# Mutating a minibinder against the transcriptional activator RhaR

The target is the HTH-type transcriptional activator RhaR from Flavobacteriales.

Target sequence: MKIVYIKNMVCHRCVLVLDQILTSLQFPNYSTELGKVIFEEVPSSEDLENLGKELKKVGFELLTAKEDAIIERVKTSLIKKVNDLSNTMDLNLSDFLQKETSINYQSLSKLFSSVEGKTIERYFITLKVEKVKELIKYDKLNISEISYELGYSSPQHLAKQFKQITGMTTSEFKKNGIRTKLDNI

Starting binder sequence: MKTPKQKQAEAMLAFARKHGGSELNDRIDEFERRFREVFENGDDDDDDDDDFLDDLEDFVDIHFFAR

The two are predicted to dock like this:
């Protein structure tokens, strides 16, 4: 069984196009999902090359093992950064990732967007918001302190991002967490 | 006549272009194209203005002001 990932494949219609290509190339025993195809038997190098050529005609590309490793490195580096901002506080996002990967940020940004369907900046913001939830839950810091700890330009900016990402205010989230604790007593 | 939102966007784009390294050029180019679509090409949707400003503010913060 072999899983092959595909870049730029972000819609339901894309899955239908992929299936048409695989059928036309006479691939046996596969299933398709958004962004990937699952082969029961490992395709030959020639078959994968032909698939890659047909995918390019419709704006898709096969994700290489090297590209997949780069994406995973970006994600793990950003998780590390969010959890230990004091050790990385002198580096902005682009400098930090270029240091961690040895790859130009422009190239990282293009690759990440094509695979994940969102920007590196948006992904990092999501991670920061998850950390905000954790810090609110532990109730050790107020919102202004959390904002400073996570490198937000202001508490107002944190509040805006939090609502955009979660659909609720920090106050609503704190209240829900407090109710959950009381219910468990 | 430029609105306050248009002036704010211009200031942020000018800041990003002045202080950003070449590695941010493609992203800044994308924001400049979106700026023209929102403010200069007559595609006036108030929701587009706010979404654009939110995205641009986040981009500037994360690359220039956040730790």
């Amino acid at each position: 069984m072999k899983i092959v990932y595909i870049k730029n494949m972000v819609c339901h219609r894309c899955v239908l196009v992929l299936d048409q290509i695989l059928t036309s190339l006479q691939f046996p025993n596969y299933s398709t999902e958004l962004g990937k195809v699952i082969f029961e038997e490992v395709p030959s190098s020639e078959d994968l090359e032909n698939l890659g050529k047909e995918l390019k005609k419709v704006g898709f590309e096969l994700l290489t093992a090297k590209e997949d490793a780069i994406i995973e490195r970006v994600k793990t580096s950003l998780i590390k950064k969010v959890n230990d901002l004091s050790n990385t506080m002198d580096l902005n996002l682009s400098d930090f990732l270029q240091k961690e990967t040895s790859i130009n940020y422009q190239s990282l940004s293009k690759l990440f967007s094509s695979v994940e369907g969102k920007t590196i900046e948006r992904y990092f913001i999501t991670l920061k918001v998850e950390k905000v939830k954790e810090l609110i839950k532990y109730d050790k810091l107020n919102i202004s302190e959390i904002s400073y700890e996570l490198g937000y330009s202001s508490p107002q900016h944190l509040a805006k991002q939090f609502k955009q990402i979660t659909g609720m205010t920090t106050s609503e989230f704190k209240k829900n967490g407090i109710r959950t604790k009381l219910d468990n007593i | 006549m430029k609105t306050p939102k248009q002036k704010q966007a211009e200031a942020m784009l000018a800041f990003a272009r002045k202080h950003g390294g070449s590695e941010l050029n493609d992203r800044i180019d994308e924001f400049e194209r979106r700026f023209r679509e929102v403010f200069e090409n007559g595609d006036d949707d108030d929701d587009d203005d706010d979404d654009f400003l939110d995205d641009l503010e986040d981009f500037v913060d994360i690359h220039f002001f956040a730790r």

Every structure and binding outcome here is computed, not measured.

## Phenylalanine at 54

The first candidate puts phenylalanine in place of Asp54, a residue of binder helix 3 that forms a salt bridge with target Lys160 and hydrogen-bonds to Gln164. If this mutation is made, the binder is predicted to bind better. The ring rests against the same residues, suggesting that their hydrocarbon stems favor a nonpolar partner. This becomes the baseline.

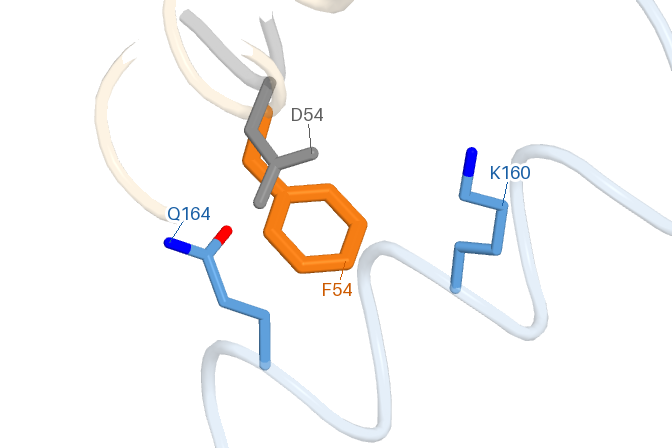
Phenylalanine (orange) in place of Asp54 (gray), with target Lys160 and Gln164 (blue). Each close-up shows one of several predicted models, with close polar atoms joined by dashes; a bond that most other predictions lack is treated as absent in the text.

## Isoleucine at 25, tyrosine at 67

Next come isoleucine in place of Asn25, which has no steady target contact, and tyrosine in place of the binder's terminal Arg67, which hydrogen-bonds to the target backbone at Tyr148 and Gly151. Per the model, the pair probably impairs recognition severely. No reliable pose emerges to explain why, and the baseline stands.

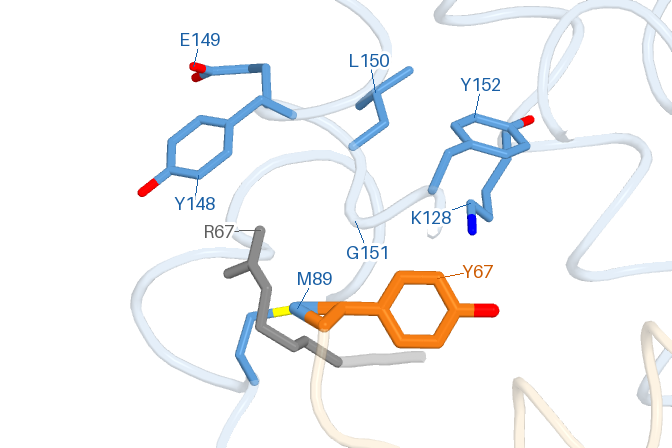
Tyrosine in place of Arg67, with target Tyr148, Glu149 and Gly151.

## Histidine at 23, threonine at 67

This candidate has histidine in place of Glu23 in helix 2 and threonine in place of Arg67. The glutamate lies against target Tyr105, near the like-charged Asp95. According to the prediction, the variant binds far worse than the baseline. His23 hydrogen-bonds to target Ser94, but Thr67 only grazes the surface, so losing the terminal hydrogen bonds may contribute.

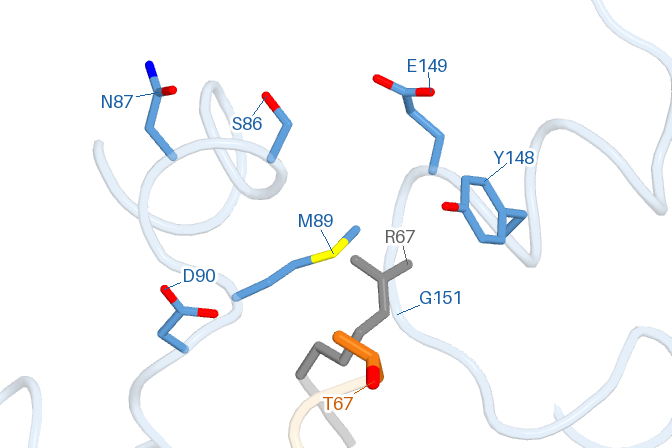
Threonine in place of Arg67, with target Met89, Tyr148 and Gly151.

## Tyrosine at 54

Tyrosine in place of Phe54 adds a hydroxyl to the ring lying against target Lys160 and Gln164. With this mutation, predicted binding weakens. The contacts are unchanged and offer no explanation, though the hydroxyl may be costly to strip of water. Phenylalanine stays.

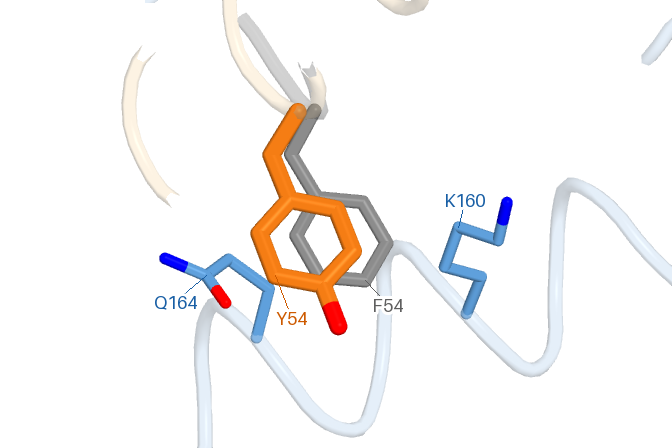
Tyrosine in place of Phe54, with target Lys160 and Gln164.

## Asparagine at 66

Here the binder's tail takes asparagine in place of Ala66, which only brushes target Asn92 and Gly151. If this change is made, the binder is expected to bind worse. Asn66 hydrogen-bonds to the target backbone at Met89 and Leu91, while binder Arg67 loses its backbone bond to target Gly151, perhaps a poor trade. The baseline is unchanged.

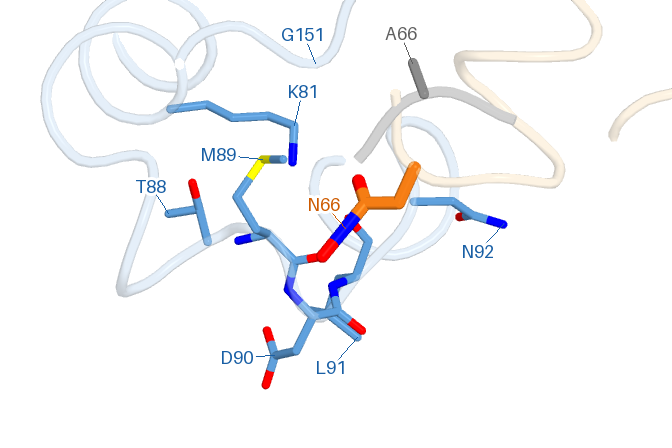
Asparagine in place of Ala66, with target Met89, Leu91 and Asn92.

## Leucine at 62, asparagine at 66

Asparagine in place of Ala66 now accompanies leucine in place of Ile62, a helix 3 residue nestled against target Leu93, Glu121 and Phe124. Per the model, the pair probably enhances recognition. Leu62 keeps those neighbors, reaches target Ile125 and forms a backbone hydrogen bond with Leu93.

Since asparagine alone does worse, leucine makes the difference here, plausibly because its shape better fits this largely hydrophobic patch. Both mutations enter the baseline.

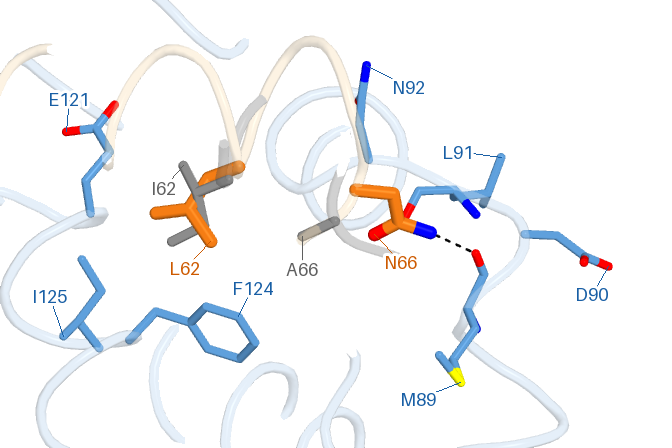
Leucine in place of Ile62 and asparagine in place of Ala66, with target Leu91, Asn92, Phe124 and Ile125.

## Glutamate at 45, serine at 58

This candidate has glutamate in place of Asp45, a loop residue without steady target contact, and serine in place of Asp58, which touches target Ile125 and hydrogen-bonds to Gln161. According to the prediction, it binds better than the baseline. Ser58 only skims those residues. Removing a charge beside hydrophobic Ile125 may help, but neither mutation is tested alone. Both are carried forward.

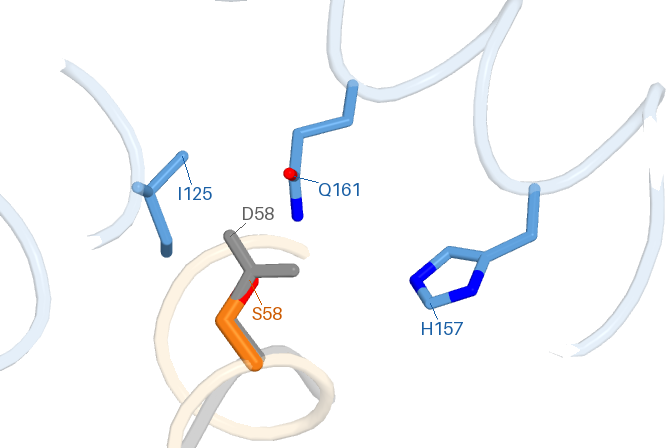
Serine in place of Asp58, with target Ile125, His157 and Gln161.

## Aspartate at 23, lysine at 67

Aspartate in place of Glu23 and lysine in place of Arg67 both preserve charge. The glutamate now contacts target Tyr105 and Gln106, and the arginine target Ser153. With these mutations, modelled binding weakens. Lys67 keeps its neighbor and adds a backbone bond to target Lys128. Asp23 bonds to target Gln98 but leaves Tyr105, possibly the costlier change. Neither is kept.

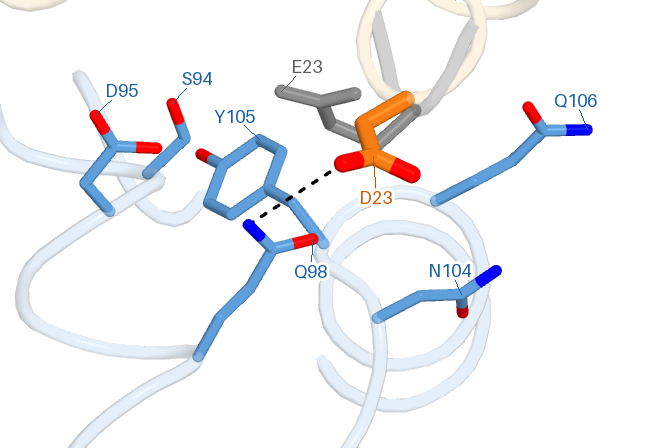
Aspartate in place of Glu23, with target Gln98, Tyr105 and Gln106.

## Tyrosine at 61

Helix 3 receives tyrosine in place of Asp61, which now scarcely reaches target His157. If this mutation is made, the binder is predicted to bind worse. The ring does settle against His157, but its bulk or the lost charge may outweigh that contact. Aspartate stays.

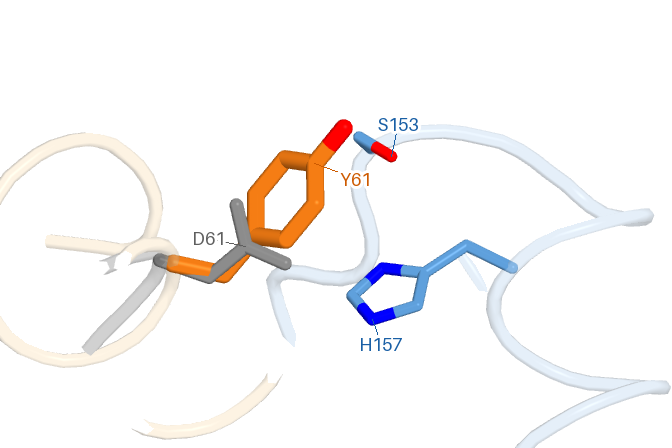
Tyrosine in place of Asp61, with target Ser153 and His157.

## Threonine at 22

Threonine in place of Ser22 enlarges a helix 2 residue that grazes target Gln106. Per the model, this probably leaves recognition intact. Threonine's contact is just as faint, so its extra methyl group seems to matter little. The baseline keeps serine.

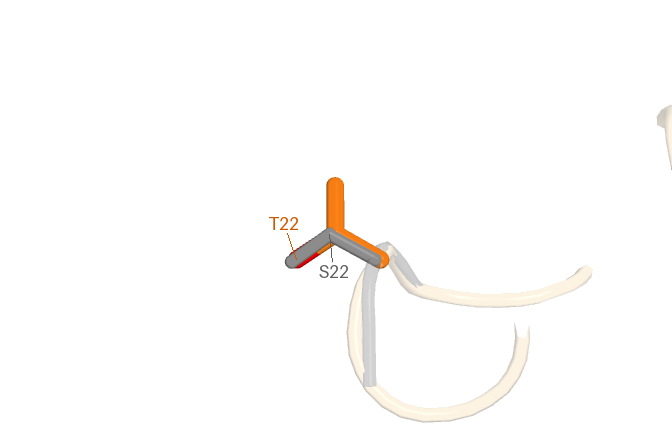
Threonine in place of Ser22, with no target residue close enough to draw.

## Tyrosine at 24, asparagine at 55

Next are tyrosine in place of Leu24, which leans on target Tyr105, and asparagine in place of Asp55, which forms a salt bridge with target Arg122. According to the prediction, the variant binds worse than the baseline. Tyr24 hydrogen-bonds to target Ser94 while binder His63 loses its bonds there, and Asn55 reduces the salt bridge to a hydrogen bond. Either exchange could be responsible.

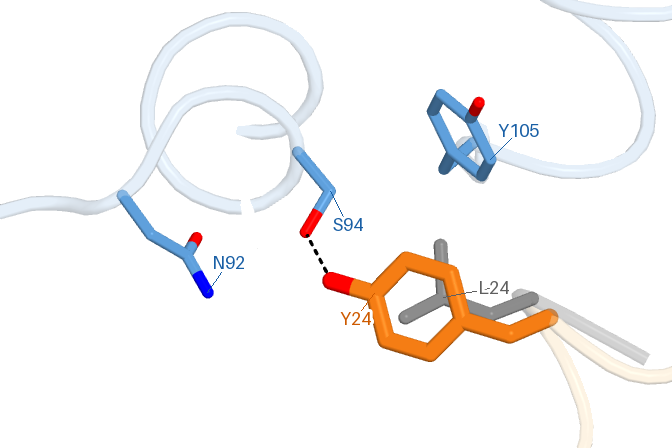
Tyrosine in place of Leu24, with target Asn92, Ser94 and Tyr105.

## Aspartate at 23, methionine at 66

Aspartate in place of Glu23 returns, alongside methionine in place of Asn66, which hydrogen-bonds to target Lys81 and the Leu91 backbone. With this pair, predicted binding weakens sharply. Met66 cannot make those bonds and shifts toward target Lys128 and Tyr152, while Asp23 loses target Tyr105 and Gln106. Both losses may count, and the baseline stands.

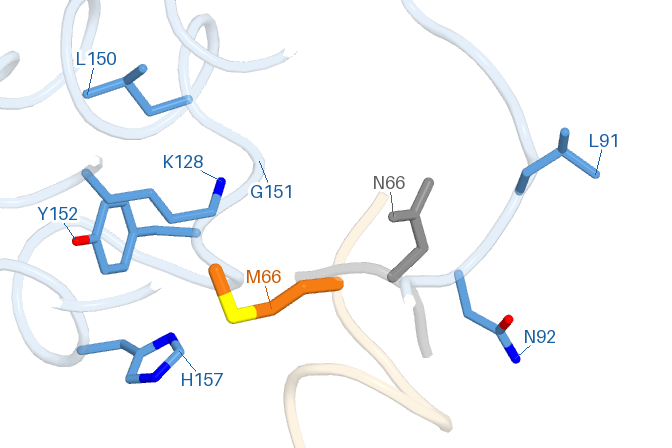
Methionine in place of Asn66, with target Leu91, Lys128 and Tyr152.

## Proline at 58

This candidate puts proline in place of Ser58, which lightly touches target Ile125 and Gln161. If it is introduced, the binder is expected to bind far worse. The model finds no dependable pose. Proline lacks the backbone amide hydrogen that a helix needs, so it probably distorts helix 3. Serine stays.

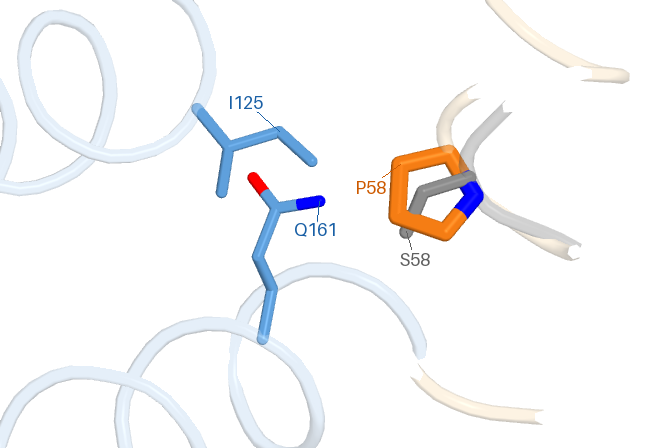
Proline in place of Ser58, laid onto the baseline pose, with target Ile125 and Gln161.

## Arginine at 59, threonine at 66

Here the binder takes arginine in place of Phe59, which rests on target Glu121, and threonine in place of Asn66, the partner of target Lys81 and Leu91. Per the model, this probably impairs recognition greatly. The pose is too uncertain to read contacts from, though lost ring packing or lost tail bonds could contribute. Both mutations are dropped.

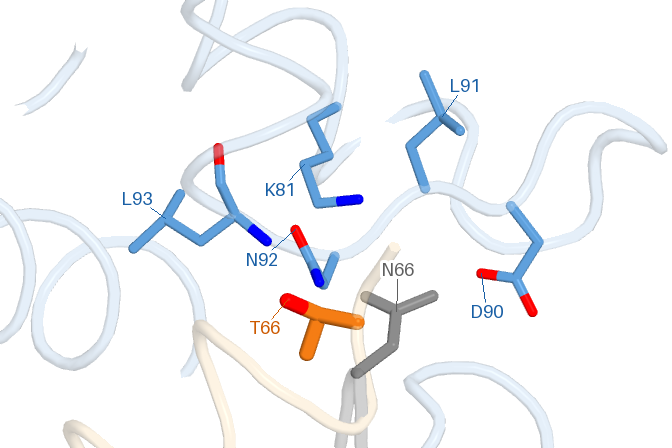
Threonine in place of Asn66, laid onto the baseline pose, with target Lys81, Leu91 and Asn92.

## Histidine at 61, arginine at 66

This candidate combines histidine in place of Asp61, beside target His157, with arginine in place of Asn66, bonded to target Lys81 and Leu91. According to the prediction, it binds far worse than the baseline. His61 bonds to the target backbone at Gly151, and Arg66 at Asp90. These gains apparently cannot offset losing the asparagine's bonds and binder Arg67's contact with target Ser153.

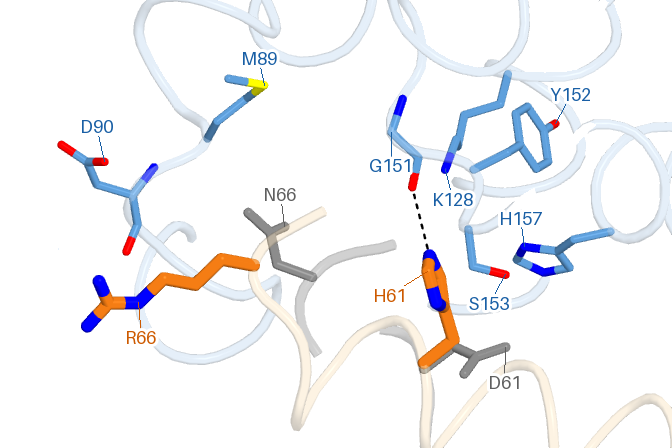
Histidine in place of Asp61 and arginine in place of Asn66, with target Asp90, Gly151 and His157.

## Threonine at 26, methionine at 61

Next come threonine in place of Asp26, which hydrogen-bonds to target Gln106, and methionine in place of Asp61, beside target His157. With both, computed binding weakens markedly. Thr26 preserves its bond and Met61 lies against target Ser153 and His157, but binder Asn66 loses its bond to target Leu91. Bulk at 61 or the lost negative charges may be responsible. Neither mutation is kept.

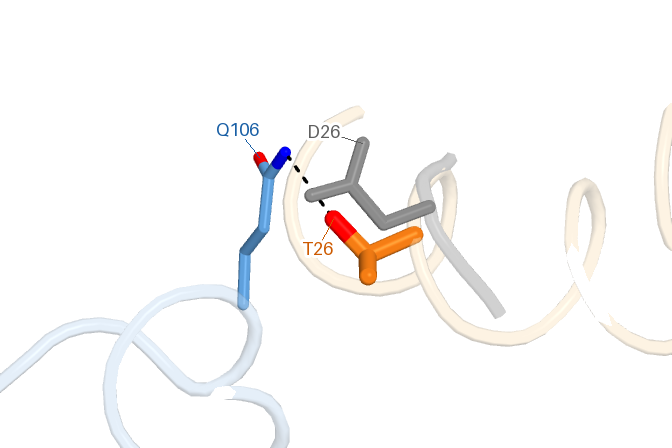
Threonine in place of Asp26, with target Gln106.

## Threonine at 51

Helix 3 takes threonine in place of Asp51, which hydrogen-bonds to target Gln164. If this mutation is made, the binder is predicted to bind about equally well. Thr51 only brushes target Arg122 and Gln164, suggesting that the bond is dispensable. The baseline keeps aspartate.

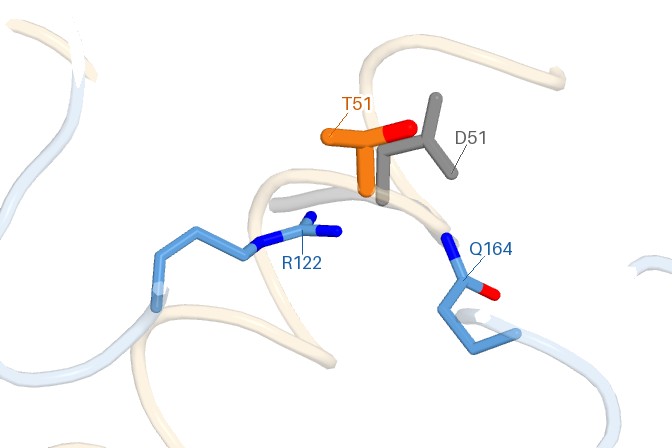
Threonine in place of Asp51, with target Arg122 and Gln164.

## What the predictions favor

The best design carries Glu45, Phe54, Ser58, Leu62 and Asn66, and is predicted to bind far better than the start.

Final binder sequence: MKTPKQKQAEAMLAFARKHGGSELNDRIDEFERRFREVFENGDDEDDDDDDFLFDLESFVDLHFFNR

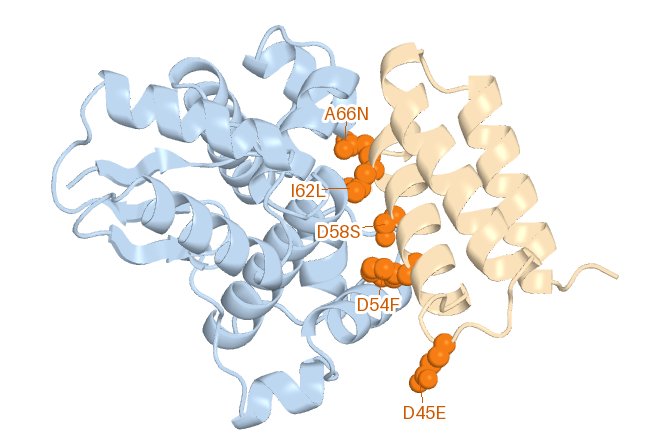
The final complex, with the target pale blue, the binder pale orange and the mutated side chains as orange spheres.

On binder helix 3, the predictions favor well-fitted nonpolar side chains: phenylalanine over aspartate or tyrosine at 54, against target Gln164 and Ile165, and leucine at 62, against target Leu93, Phe124 and Ile125. Around them, binder Asp55 and Glu57 pair with target Arg122 and Lys160, and binder His63 hydrogen-bonds to target Ser94 and Glu121. Small, neutral serine suits position 58.

On helix 2, binder Glu23 and Leu24 cover target Tyr105, and binder Arg27 pairs with target Glu121, though none is tested alone. In the tail, the predictions favor keeping the hydrogen-bonding Asn66 once Leu62 is present, and keeping Arg67, although every replacement of either comes with another mutation. Positions 22 and 51 tolerate threonine. The predictions argue against proline at 58 and bulky residues at 61, even when that bulk brings new contacts.